Engineer: What is the target, and where does the binder sit?

Analyst: It is the protein-export protein SecB from Caproiciproducens galactitolivorans. The site spans a sheet of strands and neighbouring helices. Our 64-residue minibinder lays its first helix on the sheet, and its second helix and tail mainly against the helices. Nothing here comes from an assay; structures and binding effects alike are model predictions.

Engineer: The target sequence is: MKINNQITADIQFIGSCIQRTKISNNIIRLDDDAVREFGIDIDVPEIERNESLALIGIVNLGIIVNVKDKKNNKKTKIDILIQGCFSSANPELSEDKFKAMLYINGGSALYSIARSFICNISANIYESGKLLLPMINIIEFIKEKIKEEKQAKPKAASEQLDKTTKNN

The starting binder, our first parent sequence, is: EKNPVGLTEAELYETWDRLNDRYLRYLGTPEGERRSRAILEIAERDIERYERGEDPDLVSFRQR

Structure prediction before any mutation:
């Protein structure tokens, strides 16, 4: 099947940029049973509609990988920040819909890039073994992110400034 | 090189750089957190409508 307008999406990928890569490793050979923990965050900090009514926006993907060898105290930590840029030429696409597409479609695209990057990094870090990001459900991630932000409000509101919320 | 929005490649990368500068300016500030939270809440609302069958266009580009 030739790629054409019937199957081309309203959101298009402009490119990605790795903005942070931090690696610390003391494991020489990665065992299959090493404990692996993966952290993720996806954020859409900025969008704009330009003079041509096109929408352009950025997506930030943060990944943290922690590995612990079961046989000793040796560890790996990988901390990555990737930013992607996406556009839509559809003048009828609302900003609200575009924001949701950035989270879902943009986040998924960047996560696939991160999986490949981490696989390649780990293959060069360890004498043997490699790391692979798990598959995730972006919709469920967004739901969890909102839940966590509501629970974290007390810390942000540690400004406890004047009880900005309405008391009874 | 062609782009989907009638901008040159240079103009697209200038726009990206501008958006990144705005992000960095607001990073870690209360206003930056409010802006990001507002976008997330809108995205969540649209996802909930999609899951209830009330907004079939969200994940489908069937009507380009």
């Amino acid at each position: 099947m030739k790629i054409n307008n019937q199957i081309t999406a309203d959101i298009q990928f402009i490119g990605s940029c790795i903005q942070r890569t931090k690696i610390s490793n003391n494991i020489i050979r990665l065992d299959d049973d090493a404990v692996r923990e993966f952290g993720i965050d996806i954020d859409v900090p900025e969008i704009e509609r330009n003079e041509s009514l096109a929408l352009i926006g950025i997506v930030n993907l943060g990944i943290i990988v922690n590995v612990k060898d079961k046989k000793n105290n040796k560890k790996t930590k990988i901390d990555i920040l990737i930013q992607g840029c996406f556009s839509s030429a559809n003048p009828e696409l609302s900003e609200d819909k575009f924001k949701a597409m950035l989270y879902i479609n943009g986040g998924s695209a960047l996560y696939s890039i991160a999986r490949s990057f981490i696989c390649n990094i780990s293959a060069n870090i360890y004498e043997s073994g490699k790391l692979l990001l798990p598959m995730i459900n972006i919709i469920e991630f967004i739901k969890e992110k909102i839940k966590e932000e509501k629970q974290a409000k007390p810390k942000a509101a540690s400004e406890q400034l004047d009880k900005t919320t309405k008391n009874n | 090189e062609k782009n989907p929005v009638g901008l040159t490649e240079a103009e697209l990368y200038e726009t990206w750089d501008r958006l990144n500068d705005r992000y960095l300016r607001y990073l870690g500030t209360p206003e930056g957190e409010r802006r990001s939270r507002a976008i997330l809440e809108i995205a969540e609302r649209d996802i909930e409508r999609y899951e209830r069958g009330e907004d079939p266009d969200l994940v489908s580009f069937r009507q380009r």

Binder Arg37, in the second helix, just grazes target Glu149. Does R37H favour or disfavour predicted binding?

Analyst: It disfavours predicted binding, and the variant cannot be placed confidently. Histidine is shorter and mostly neutral, so an attraction to Glu149 may be lost, but so faint a contact explains little.

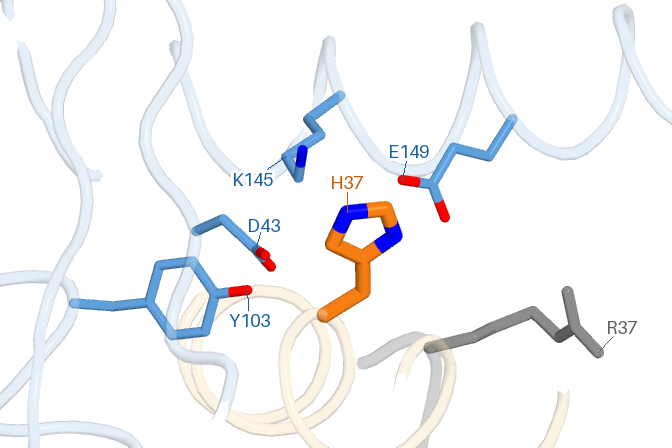
R37H overlaid on the parent's pose near Lys145 and Glu149, with the old side chain gray, the new one orange and target residues blue. The close-ups each come from a single predicted structure, whose polar contacts are dashed; a bond that most other predictions lack is treated as absent in the text.

Engineer: In the first helix, Asn20 hydrogen-bonds to target Gln19 and Gln83, and Arg22 pairs with Glu46 and Glu48. In the second, Leu40 rests on target Tyr103, Lys145 and Ile146, and Glu44 on Ile146. What happens with N20Y, R22N, L40E and E44A?

Analyst: Predicted binding gets much weaker, with no reliable pose. Losing salt bridges and putting a charge against a greasy surface could both hurt, but the changes cannot be separated.

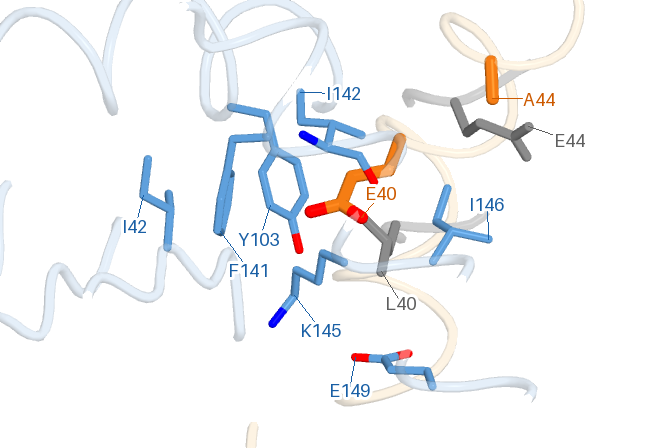
L40E and E44A overlaid on the parent's pose, near target Tyr103, Lys145 and Ile146.

Engineer: Arg35, in the second helix, forms a salt bridge with target Glu46. Is R35K an improvement?

Analyst: No; predicted binding is neither better nor worse. Lysine keeps the bridge, suggesting either positive side chain serves. Binder Ile42 loses touch with target Lys99, and the parent sequence stays.

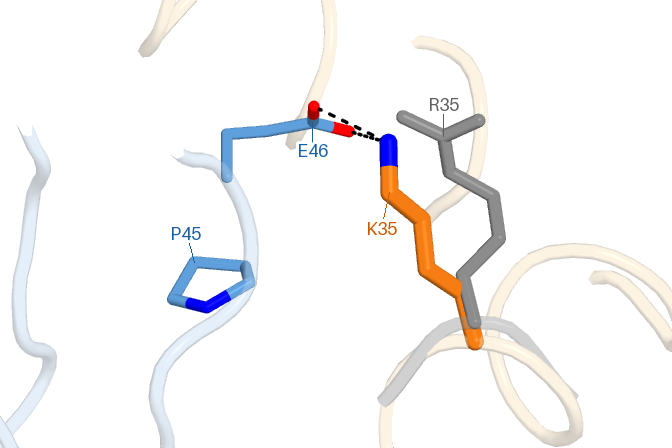
R35K beside target Pro45 and Glu46.

Engineer: Leu19, in the first helix, lies across target residues Glu46 to Glu48 and Ile56 to Ile58. Ala43, in the second, meets Ala100 and Tyr103. With the Arg22 bridges and Leu40 packing also involved, is the L19F, R22Q, L40E, A43R variant a weaker or stronger partner?

Analyst: Much weaker, the model predicts, and its placement is uncertain. Phenylalanine and arginine may crowd close-fitting sites, while glutamine has no charge for the glutamates. No single change can be blamed.

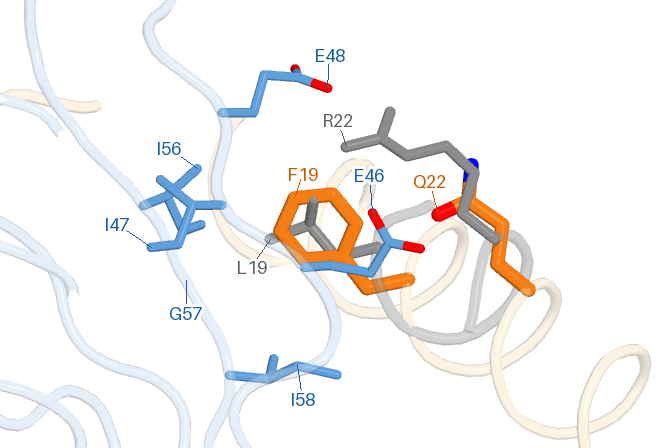
L19F and R22Q by target Glu46, Glu48, Ile56 and Ile58.

Engineer: Val5, in the opening loop, touches target Ala54 and Ala89. Tyr26, in the first helix, brushes Glu46, Arg35's partner, and Ile42, in the second, meets Asp96 and Lys99. Comment on V5F, Y26F, R35F and I42L together.

Analyst: They strongly disfavour predicted binding, leaving no trustworthy pose. Unlike lysine, phenylalanine at 35 cannot pair with Glu46, though the other changes may matter as much.

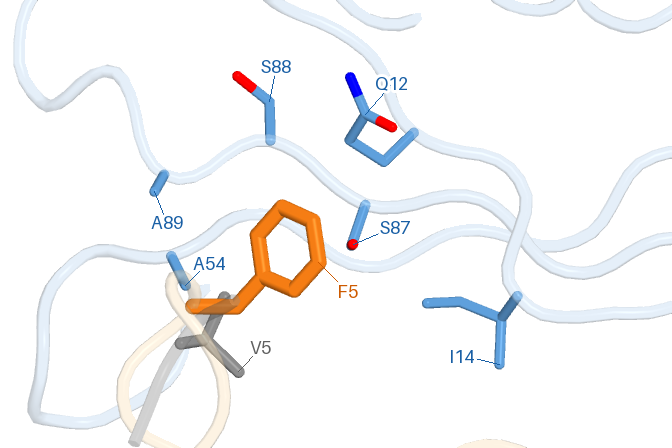
V5F near target Ala54, Ser87 and Ala89.

Engineer: Leu58, in the tail, leans on target Lys97 and Ile104. What happens if we go with L58R?

Analyst: Predicted binding gets weaker, and the pose is doubtful. Arginine probably suits Ile104 poorly and brings a like charge toward Lys97.

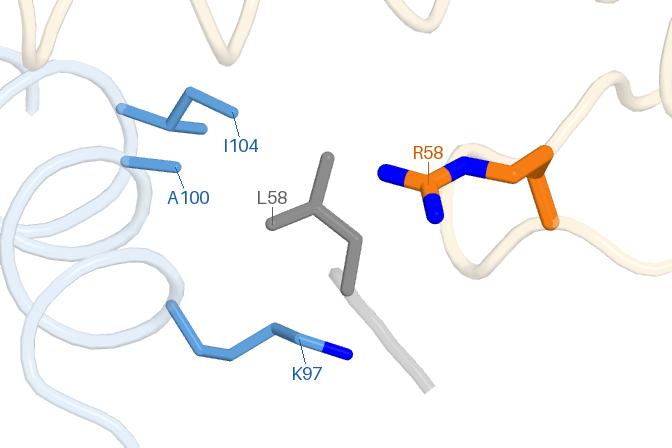
L58R overlaid on the parent's pose, with target Lys97, Ala100 and Ile104.

Engineer: Ser36, in the second helix, skims target Asp43, Pro45 and Tyr103; Leu40 and Ala43 both rest on Tyr103; and tail residue Asp55 pairs with Lys97. Does the S36Y, L40G, A43L, D55E variant represent an improvement?

Analyst: No, a predicted regression, without a dependable pose. Glycine removes packing and can loosen a helix, while leucine may be too big at 43. Neither is tested alone.

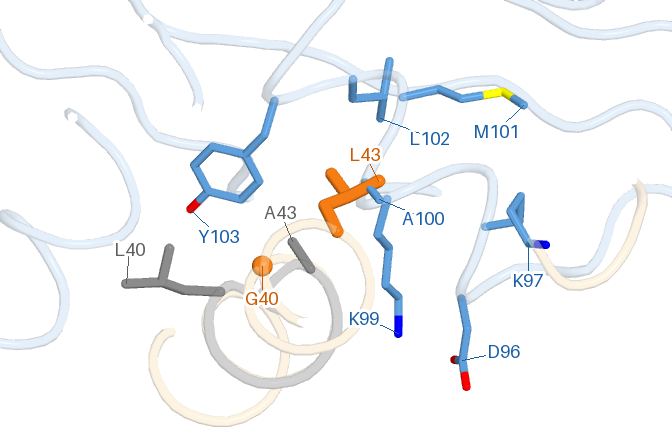
A43L and L40G overlaid on the parent's pose, near target Ala100 and Tyr103.

Engineer: Pro4, in the opening loop, hardly reaches target Ala89. In the first helix, Arg18 pairs with Glu48 and Leu19 covers the sheet; in the second, Ile39 contacts Val44, Lys99 and Tyr103. Is the P4A, R18T, L19F, I39A variant weaker or stronger?

Analyst: Weaker, by prediction, with no settled pose. Threonine gives up a salt bridge, and L19F again appears in a losing combination, though its own effect remains unknown.

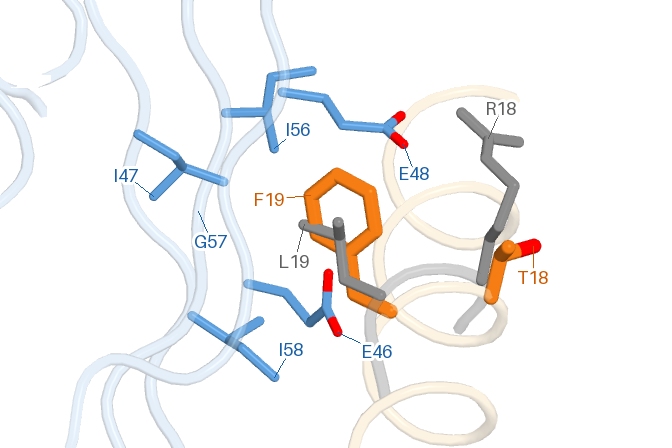
L19F and R18T near target Glu48, Ile56 and Ile58.

Engineer: Leu19's partners on the target include Ile47, Ile56 and Ile58. Does L19A alone favour or disfavour predicted binding?

Analyst: It strongly disfavours predicted binding, and no convincing pose emerges. Alanine presumably leaves a gap over the hydrophobic patch that leucine fills.

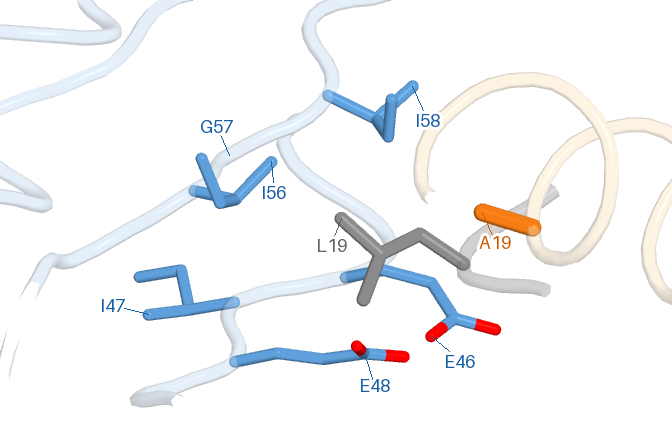
L19A opposite target Ile47, Ile56 and Ile58.

Engineer: Trp16, in the first helix, covers target Gly15, Ser16, Cys17, Ile58, Gly84 and Cys85, and hydrogen-bonds to Gln83. What happens with W16V?

Analyst: Predicted binding gets weaker, and the placement is unreliable. Glycines leave room on a sheet for a broad ring; valine probably cannot cover that space, and its side chain offers no hydrogen bond.

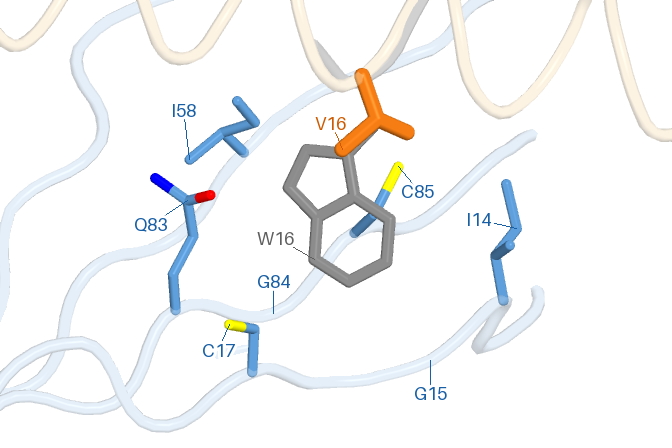
W16V facing target Gly15, Cys17, Gln83 and Gly84.

Engineer: Along the first helix, Tyr13 grazes target Ile14, Asn20 bonds to Gln19 and Gln83, and Arg18 and Arg22 engage the sheet's glutamates. Do Y13W, R18M, N20M and R22M together improve things?

Analyst: No, a large predicted regression, with the pose unresolved. Methionine offers length without charge or good hydrogen bonding, so this polar network likely matters, although individual shares are unknown.

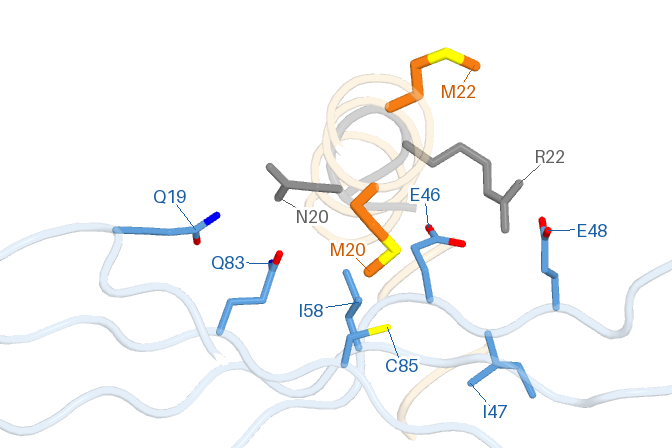
N20M and R22M overlaid on the parent's pose, near target Gln19, Glu46, Glu48 and Gln83.

Engineer: Leu12, early in the first helix, sits against target Ile14. Is L12Q a weaker or stronger partner?

Analyst: Apparently neither, in the model. Glutamine still touches Ile14, so this position seems to tolerate polarity. Binder Leu7 gains target Ile56 while Val5 loses Ala54. The parent sequence is unchanged.

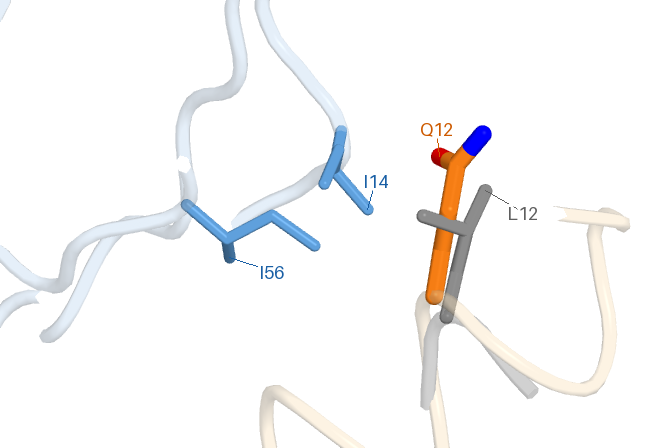
L12Q with target Ile14 and Ile56.

Engineer: Back at Trp16, with its broad footprint and bond to target Gln83, comment on W16H.

Analyst: It disfavours predicted binding and gives no secure pose. Histidine is aromatic and can donate a hydrogen bond, yet falls short as valine does, which suggests tryptophan's size matters.

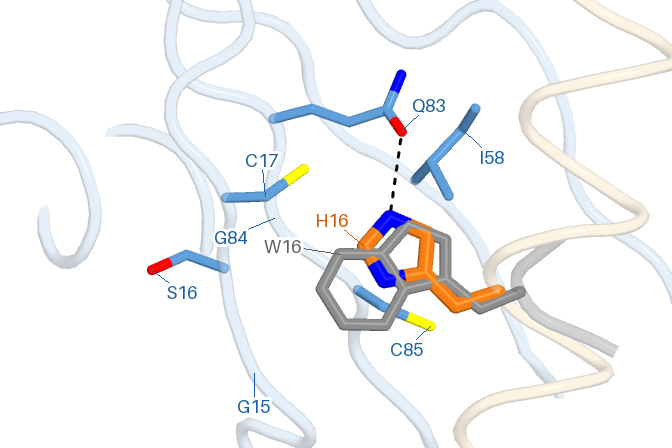
W16H facing target Gly15, Cys17, Gln83 and Gly84.

Engineer: Tyr13 skirts target Ile14; in the second helix, Glu44 touches Ile146 and Asp46 touches Ala100; and terminal Arg64 pairs with Asp10. What happens with Y13M, E44R, D46N and R64H?

Analyst: Predicted binding gets weaker, again with an uncertain pose. Reversing a charge near the target's lysine-rich helix or losing the Asp10 bridge could contribute, but neither is isolated.

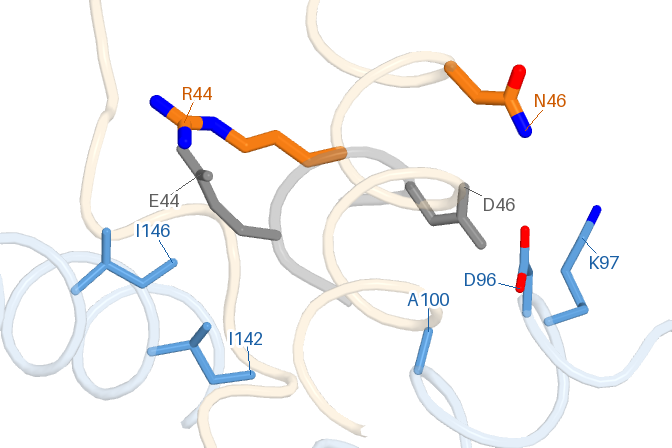
D46N and E44R overlaid on the parent's pose, near target Asp96, Ala100 and Ile146.

Engineer: Ser60, in the tail, has no lasting contact with the target. Is S60L an improvement?

Analyst: Yes, a predicted improvement. Leucine nestles against target Ala9, Ile11, Met101 and Asn105, with a backbone hydrogen bond to Asn105. Filling this largely hydrophobic patch probably anchors the tail: binder Val59 now meets Ile104, and Phe61 meets Ser108. Binder Tyr23 also gains a hydrogen bond to Asn60, while Ile42 loses Lys99. This becomes the parent sequence.

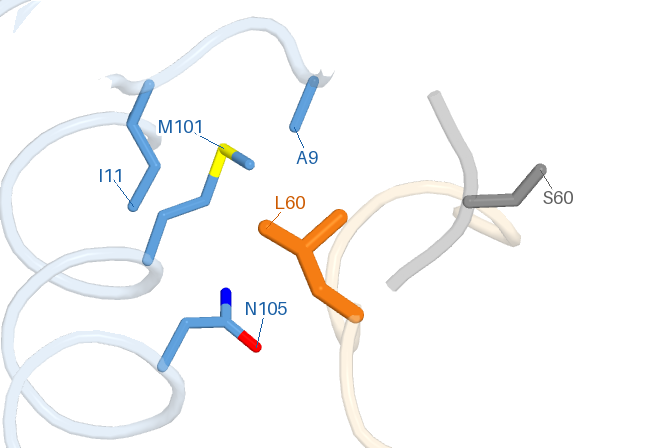
S60L with the old binder overlaid on the new pose, among target Ala9, Ile11, Met101 and Asn105.

Engineer: In this parent, Val5 touches target Ala54 and Ala89, Ser36 hydrogen-bonds to Asp43, Ile39 rests on Val44 and Lys99, and tail residue Pro56 has no consistent partner. Is the V5L, S36R, I39S, P56Q variant weaker or stronger?

Analyst: Stronger, the prediction says. Leu5 adds target Ser87 and a backbone hydrogen bond to Asn50. Arg36 lies against Asp43 and pairs with Glu149, despite nearby positive Lys145. Ser39 hydrogen-bonds to the Val44 backbone, and Gln56 stays unengaged. Elsewhere, binder Trp16 trades Ile58 for Ile14. The new polar links may help, but credit belongs to the set, and all four changes enter the parent sequence.

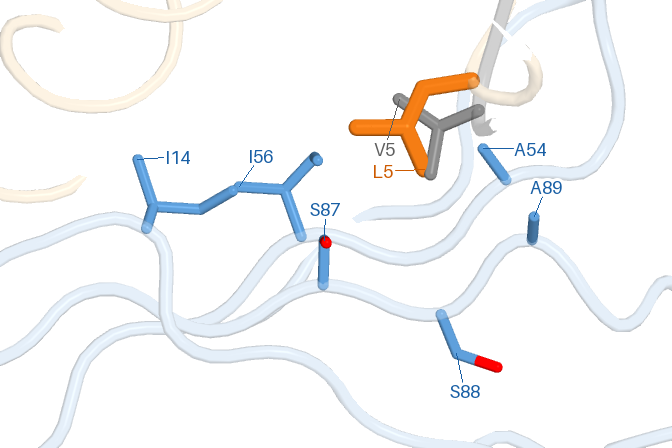
V5L beside target Ala54, Ser87 and Ala89.

Engineer: Gln63, near the tail's end, lightly touches target Ser108, Ile136 and Asn137. Does Q63P favour or disfavour predicted binding?

Analyst: It does neither, by prediction. Proline holds no regular contact, so those light touches probably contribute little. We keep glutamine.

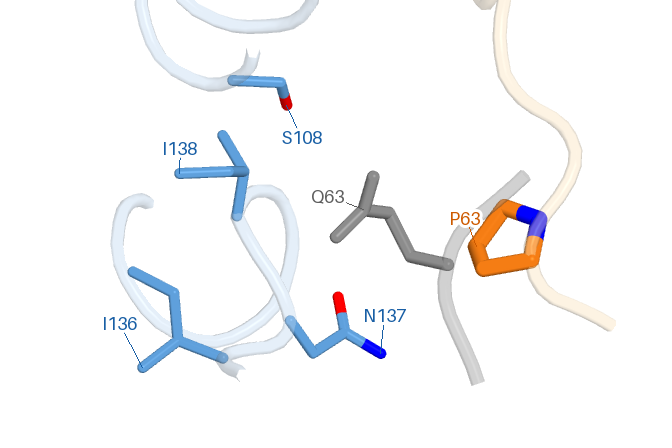
Q63P near target Ser108, Ile136 and Asn137.

Engineer: Asp46, in the second helix, rests on target Ala100. What happens if we go with D46Y?

Analyst: Predicted binding improves. Tyrosine spreads over target Asp96, Lys97 and Ala100, and binder Trp16 regains Ile58. The ring likely covers more surface, while removing a negative charge near Asp96 may also help. D46Y joins the parent sequence.

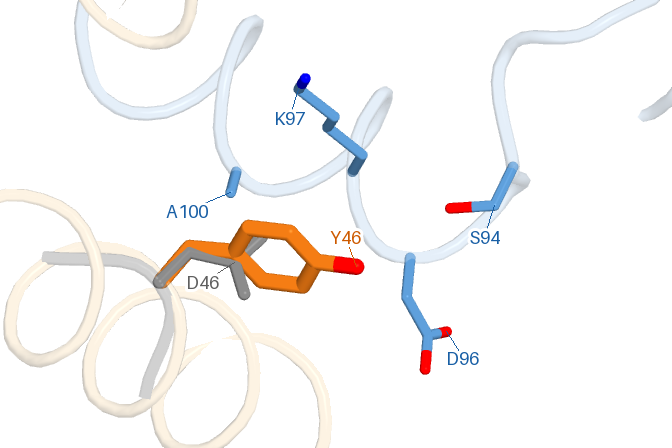
D46Y against target Asp96, Lys97 and Ala100.

Engineer: Asp57, in the tail, pairs with target Lys97 but lies near the like-charged Asp10. Does D57H represent an improvement?

Analyst: No; predicted binding is about the same. Histidine only brushes target Met101, and losing an attraction and a repulsion together may cancel out. Aspartate stays.

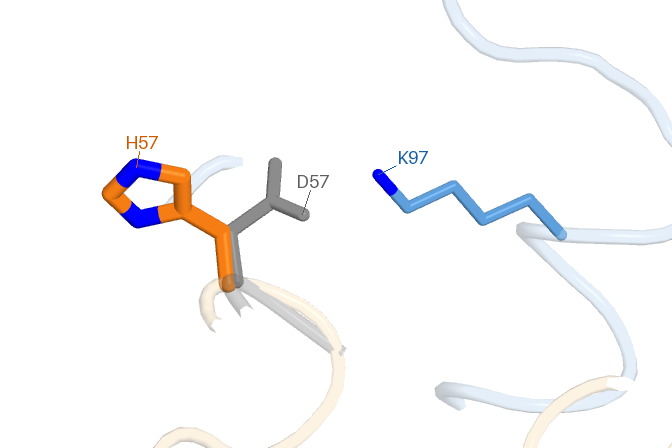
D57H near target Lys97.

Engineer: Which design is best overall?

Analyst: The one carrying V5L, S36R, I39S, D46Y, P56Q and S60L. It is predicted to bind far better than the start, with a confidently modelled interface.

Its sequence is: EKNPLGLTEAELYETWDRLNDRYLRYLGTPEGERRRRASLEIAERYIERYERGEDQDLVLFRQR

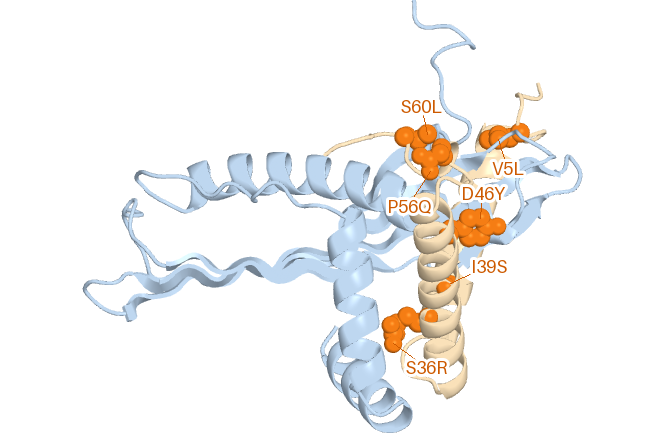
The final complex, with the target pale blue, the binder pale orange and side chains that differ from the start as orange spheres.

Engineer: So what does this target want from a binder?

Analyst: On the sheet, the predictions favour binder Trp16's broad ring over the target's glycines and Leu19 on its isoleucines. Around them, they favour keeping Arg18, Arg22 and a positive residue at 35 for target Glu46 and Glu48, plus Asn20 for the glutamines, although the losses there come only from combined changes.

On the helical side, they favour an aromatic ring at binder position 46 and leucines at 58 and 60 to hold the tail. Leu40 and a small residue at 43 look worth keeping, and Leu5, Arg36 and Ser39 are supported only as a group with Gln56. Positions 12, 57 and 63 each tolerate the substitution tried.

The predictions argue against shrinking Trp16 or Leu19, placing arginine at 58 or histidine at 37, and stripping the positive charges that face the target's glutamates.